User: How does a small helical protein grip a site made almost entirely of loops, where exposed tyrosines and leucines lie among acidic and basic side chains? The target is the disintegrin domain of zinc metalloproteinase-disintegrin agkistin, from Gloydius halys.

Target: PPVCGNYYLEVGEDCDCGPPANCQNPCCDAATCRLTPGSQCAEGLCCEQCSFMKEGTVCRIARGDDLDDYCNGISAGCPRNPSHA

Starting 93-residue minibinder: HVSKKTERRNRRILRRMDRMFQKKLRAKKFRLIRKDPKVQKKIKEIQNHLKNLEKMPLSEAELKPMFLGLMSNLARDFPELEEIAEQLREEIA

This is the structural model for those sequences.
């Protein structure tokens, strides 16, 4: 079963901010591993102030031949660009 | 609150694992990504979490999964670093 409070984001958890005494993230209820009321996200390159960043925001810059990655406006994660055409 | 003895033990355990991570990050294949400002910011956040963990009443058996969780969190944001997270899971667990 998932373990809440070990910094490991597991299936069934919204977020994992570590032990409650260590959590400084207002977007995550560290005791329950659920988002706080009103939050869309708690962590991720496309999460800012508990809300998704705007679509088109660069969240990872290109390295080598790769292309930059951009937020999609509806998720906290930074999607991988299918580069190398 | 924990005793100074416990804090020193926790610090030793956590710094050993952090040194393992830092050594792997110094590899030539990671030279560009370790300079990325967003990666640096995440590593600093991880360092702050480790400092706080030193002061908690946690066993080594509890500290190890927490360190690996922080590494997994880093690798989720930066998939290029998943190789390091995987290696650390094998070496620390």

Advisor: It has to cover the oily surfaces while finding partners for the polar groups it buries. All structures and binding changes here come from computation, not from experiment. Every edit is to the binder, and each mutant is compared with the working design, the best so far.

User: What does G69D+L70I do?

Advisor: Predicted affinity falls sharply, and no reliable complex emerges. In the fourth helix, G69 lies close to target N6, Y7 and Y8, while L70 rests on Y7. Aspartate may crowd that loop, or the branched isoleucine may fit the ring poorly.

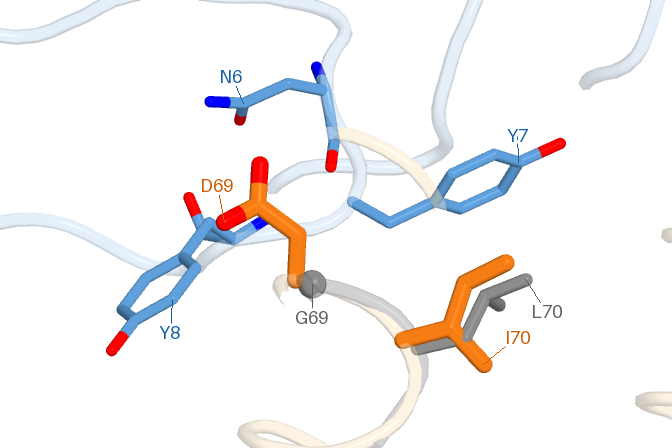
G69D+L70I laid onto the earlier pose near target N6, Y7 and Y8, with old side chains gray, new ones orange and target residues blue. The close-ups each come from a single predicted structure, whose polar contacts are dashed; the text counts only contacts that most of the models share.

User: And N52T+D77Q?

Advisor: The pair is expected to reduce affinity, leaving the pose uncertain. N52, in the third helix, meets target N22. D77 lies against target L45 and has a backbone hydrogen bond with R60. Either edit could disturb these contacts.

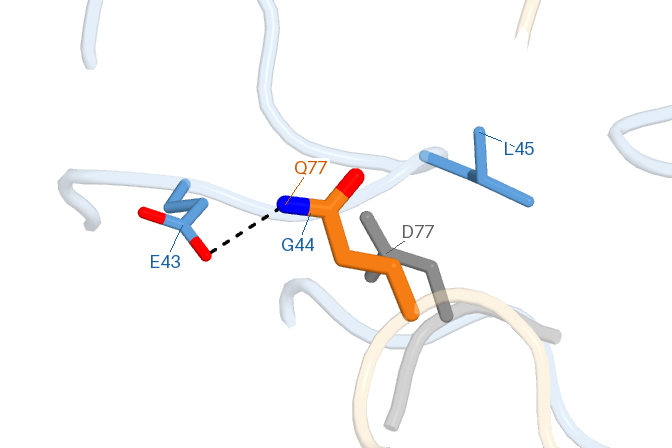
D77Q beside target E43, G44 and L45.

User: How does G69S+P79V fare?

Advisor: Predicted affinity falls, without a dependable pose. Even serine adds bulk where glycine approaches the target's tyrosine loop. Valine also removes the ring of P79, which starts the fifth helix and sits against target R60 and R80.

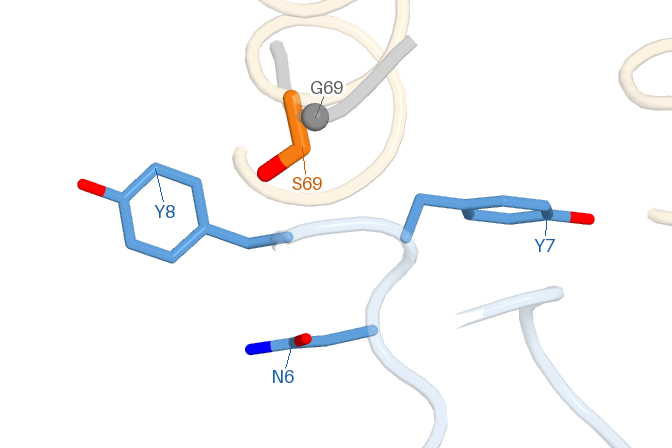
G69S near target N6, Y7 and Y8.

User: What about M66P+G69R?

Advisor: Predicted affinity falls steeply, and the binder has no convincing placement. M66 spans target N6, Y7 and P19. Proline cannot match that reach and may distort the fourth helix, while arginine demands far more room than glycine.

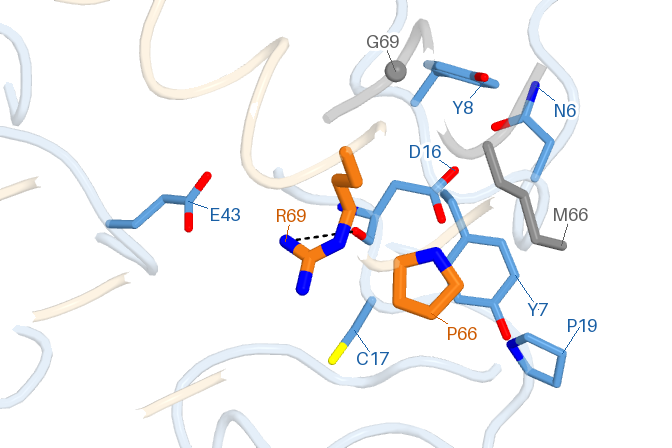
M66P+G69R with target N6, Y7, Y8, D16, C17, P19 and E43.

User: And G69E+L70V?

Advisor: These are expected to reduce affinity greatly, again with no trustworthy pose. Valine shortens the side chain covering target Y7, and glutamate adds bulk and charge nearby. Every replacement of G69 has fared badly, suggesting a tight space, though each came with another edit.

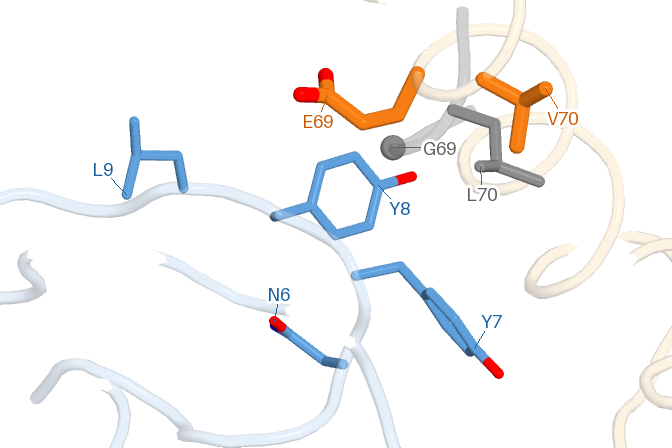
G69E+L70V near target N6, Y7, Y8 and L9.

User: What happens with L53Y+M56R?

Advisor: Predicted affinity drops sharply and the pose is unresolved. L53 touches target Y7 and P19, and M56, in the following loop, also covers P19. This nonpolar patch may not accommodate a larger ring or a charge.

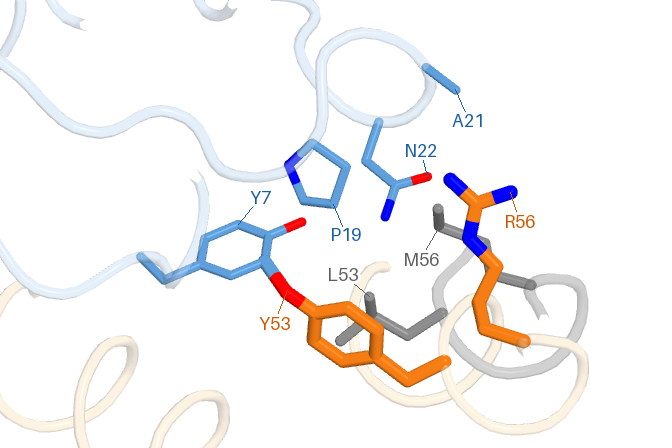
L53Y+M56R with target Y7, P19, A21 and N22.

User: What about L68I+E80V?

Advisor: Predicted affinity is essentially unchanged, so the starting sequence remains the working design. Position 68 only grazes target Y8 either way. Valine gives up the salt bridge from E80 to target R63, which suggests that this pairing contributes little here.

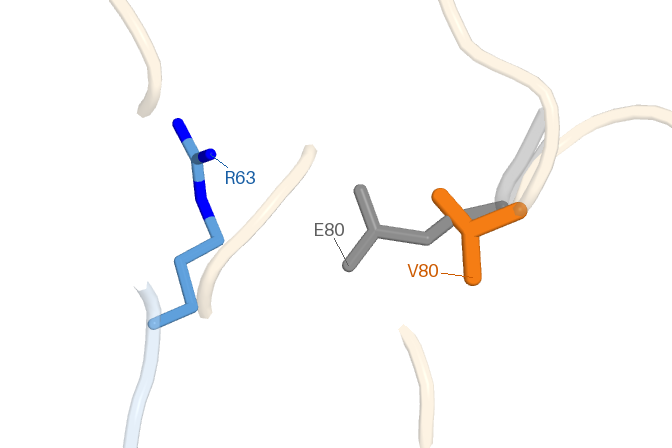
E80V beside target R63.

User: And P65E+N73K?

Advisor: Predicted affinity rises, and this becomes the working design. Both fourth-helix positions previously only brushed the target. E65 now hydrogen bonds to target N6 and lies against N6 and Y8. K73 runs along target Y7, hydrogen bonds to the D16 backbone and forms a salt bridge with E43. Lysine's carbon chain and charged tip seem suited to a ring beside an acid, but either edit may contribute.

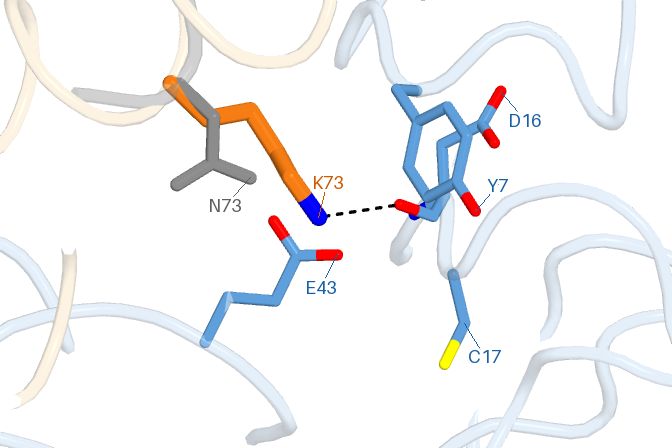
N73K with target Y7, D16, C17 and E43.

User: What does N52Y+M56V+M66R+R76E do?

Advisor: It is expected to reduce affinity severely, with no credible pose. The original residues contact target N22, P19, Y7 and L9, among others. Putting a charge where M66 covers Y7 and P19 is a plausible cause, but the edits cannot be separated.

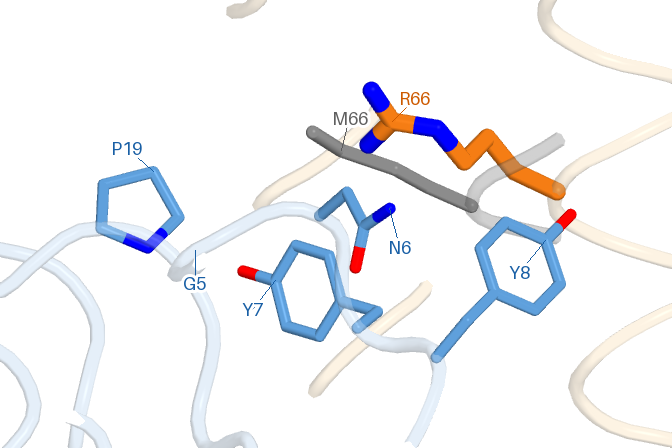
M66R among target G5, N6, Y7, Y8 and P19.

User: How about L68F+D77M?

Advisor: Predicted affinity falls despite some added contacts. F68 now presses on target Y8, and M77 touches target E43, G44 and L45. However, the backbone hydrogen bond with target R60 disappears, as does P79's contact with R60. Binder K42 pairs with target E43, but binder E45 also approaches that acid. The losses and repulsion may outweigh the gains.

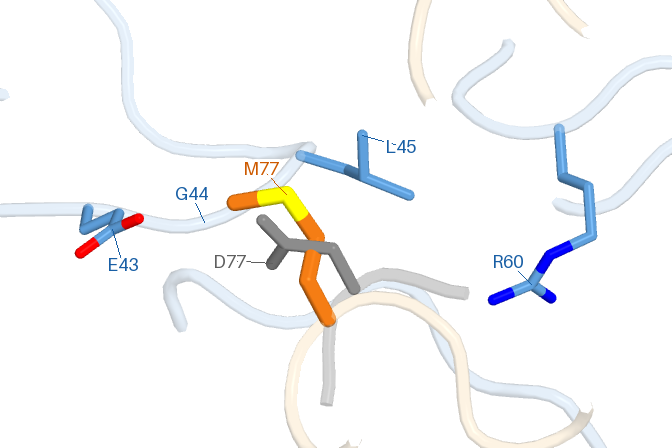
D77M with target E43, G44, L45 and R60.

User: And I33A+A85Y?

Advisor: This mutant is expected to enhance affinity and is carried forward. Alanine, in the second helix, loses most of isoleucine's contact with target R63. Y85 reaches from the fifth helix to hydrogen bond with target Y8, where alanine had no lasting contact. That bond is the likelier explanation, though it is not isolated.

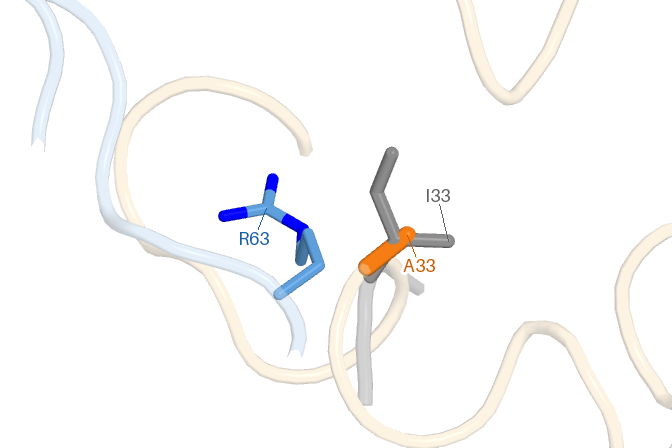
I33A beside target R63.

User: What comes of M56T+L58A+M71I+E90I?

Advisor: Predicted affinity rises, giving a new working design. T56 keeps methionine's contact with target P19, and its hydroxyl can account for a new hydrogen bond to N22. The other edited positions make no steady target contact, so any effect is probably indirect. Elsewhere, K73 gains a hydrogen bond to the target's Y7 backbone, and Y85 settles against Y8.

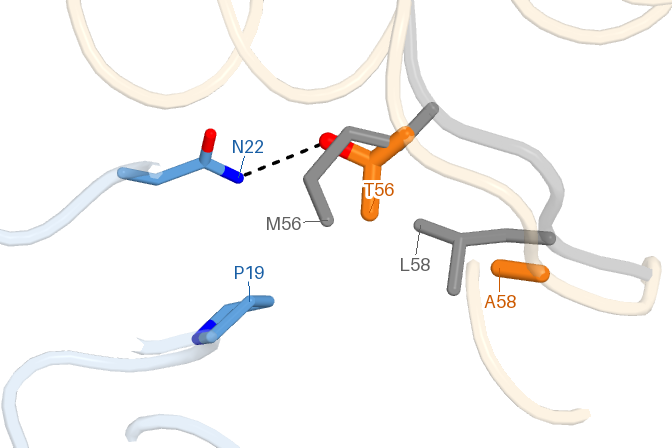
M56T+L58A near target P19 and N22.

User: What about M66Y+S72L?

Advisor: A large fall in affinity is predicted, and no pose is reliable. A rigid tyrosine may not fit where flexible M66 nestles among target N6, Y7 and P19. Leucine may likewise crowd target Y8, which the small S72 already touches.

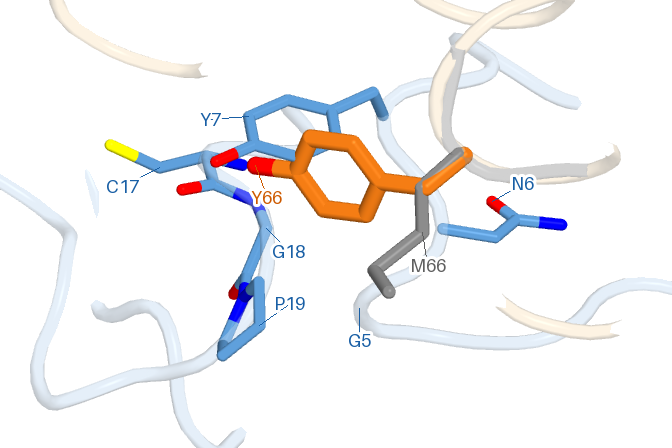
M66Y laid onto the earlier pose among target G5, N6, Y7, C17, G18 and P19.

User: And A33R+K38D+P79E+E80S?

Advisor: Together they are expected to reduce affinity. R33 merely skims target R60, I61 and R63, and D38 loses most of lysine's contact with target C59. E79 gives up proline's fit against target R60 and R80, while S80 leaves R63. Adding acids near these arginines apparently does not replace the lost packing.

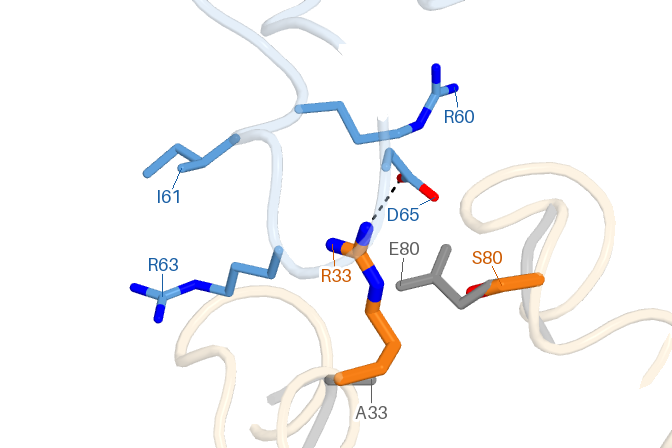
A33R+E80S with target R60, I61, R63 and D65.

User: How does N52G+E80D fare?

Advisor: Predicted affinity rises, and the working design takes both edits. The shorter D80 retains the packing and salt bridge with target R63. Glycine nearly abandons target N22, and T56 loses its hydrogen bond there, but binder H49 gains a backbone hydrogen bond with N22. Removing a side chain may permit a closer approach, although this exchange does not clearly explain the gain.

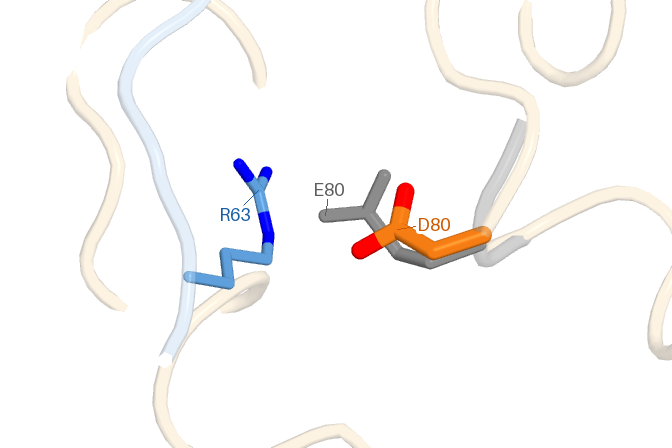
E80D beside target R63.

User: What does K73R+F78L do?

Advisor: Predicted affinity falls heavily. R73 keeps lysine's links to target Y7, D16 and E43, so its contacts do not explain the drop. In the loop after the fourth helix, leucine only brushes target L45 and R60, which phenylalanine covered. Binder D36 and D80 also stop packing against target R63. Losing the broad ring is the more visible suspect.

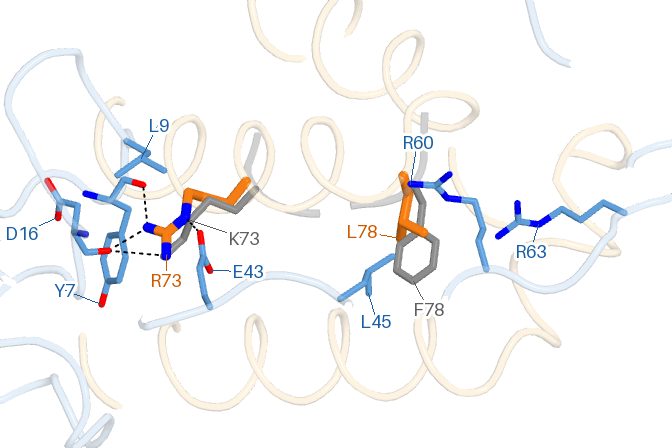
K73R+F78L with target Y7, L9, D16, E43, L45, R60 and R63.

User: And L32I+P79A?

Advisor: The edits are expected to reduce affinity. I32 makes only glancing contact with target R63, where leucine fitted closely, and A79 loses target R60 and R80. Both changes probably uncover parts of the arginines that nonpolar side chains can pack against.

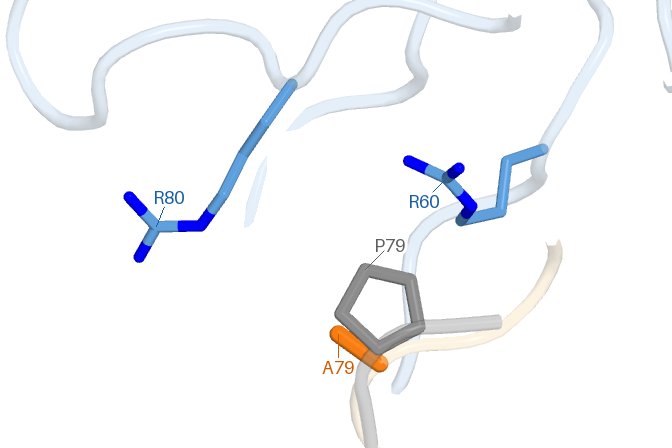
P79A near target R60 and R80.

User: What about H49W+K73I?

Advisor: Predicted affinity falls sharply. Tryptophan loses histidine's hydrogen bond and close fit with target Y7, along with the backbone bond to N22. Isoleucine touches target E43 but cannot form lysine's salt bridge or its hydrogen bond to the D16 backbone. Binder K42 pairs with E43 instead, though binder E45 brings a like charge close. Both edits withdraw from Y7, which probably matters.

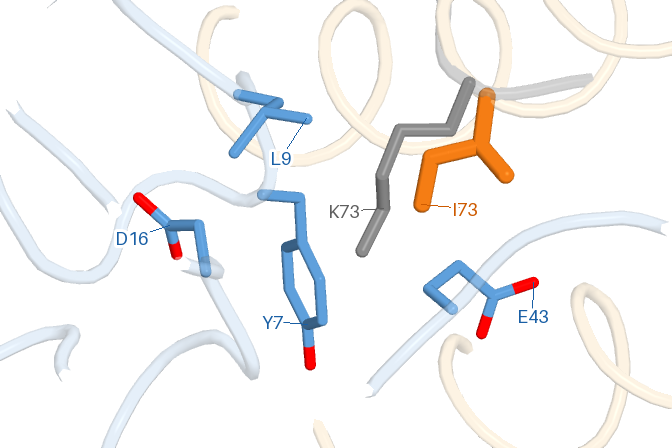
K73I with target Y7, L9, D16 and E43.

User: Which design comes out best overall?

Advisor: It is the one carrying I33A+N52G+M56T+L58A+P65E+M71I+N73K+E80D+A85Y+E90I. Its modelled interface is confident, and its predicted affinity is far above that of the start.

Final sequence: HVSKKTERRNRRILRRMDRMFQKKLRAKKFRLARKDPKVQKKIKEIQNHLKGLEKTPASEAELKEMFLGLISKLARDFPDLEEIYEQLRIEIA

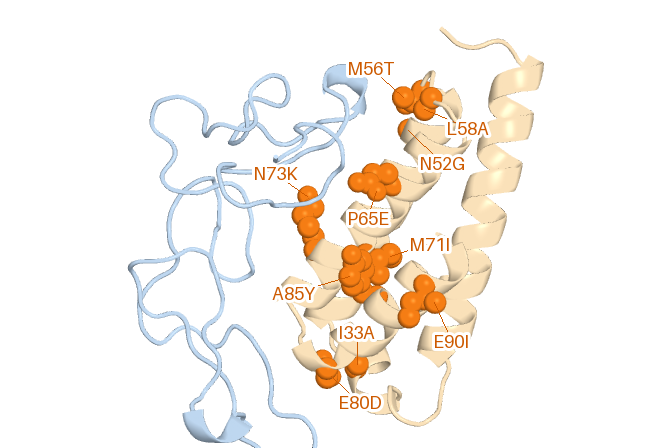
The final complex, with the target pale blue, the binder pale orange and side chains that differ from the start as orange spheres.

User: So what does this target want from a binder?

Advisor: The predictions favor enclosing target Y7 and P19 with nonpolar side chains at L53, M66 and L70, joined by H49, which hydrogen bonds to Y7, and T56 over P19. They favor a long positive side chain, K73, reaching past Y7 to target D16 and E43. Around target N6 and Y8, they favor hydrogen-bonding partners at E65 and Y85, with small residues at G69 and S72.

Across target L45, R60 and R80, the preferred set is D77, aromatic F78 and the ring of P79. Target R63 is met by L32 and the acids D36 and D80, although the salt bridge from position 80 appeared dispensable in the starting design.

Since every mutant combines edits, these preferences are inferences. The predictions argue against adding bulk at binder position 69, placing charges or large rings against the Y7 and P19 patch, trimming F78 or P79, and bringing an acid close to target E43.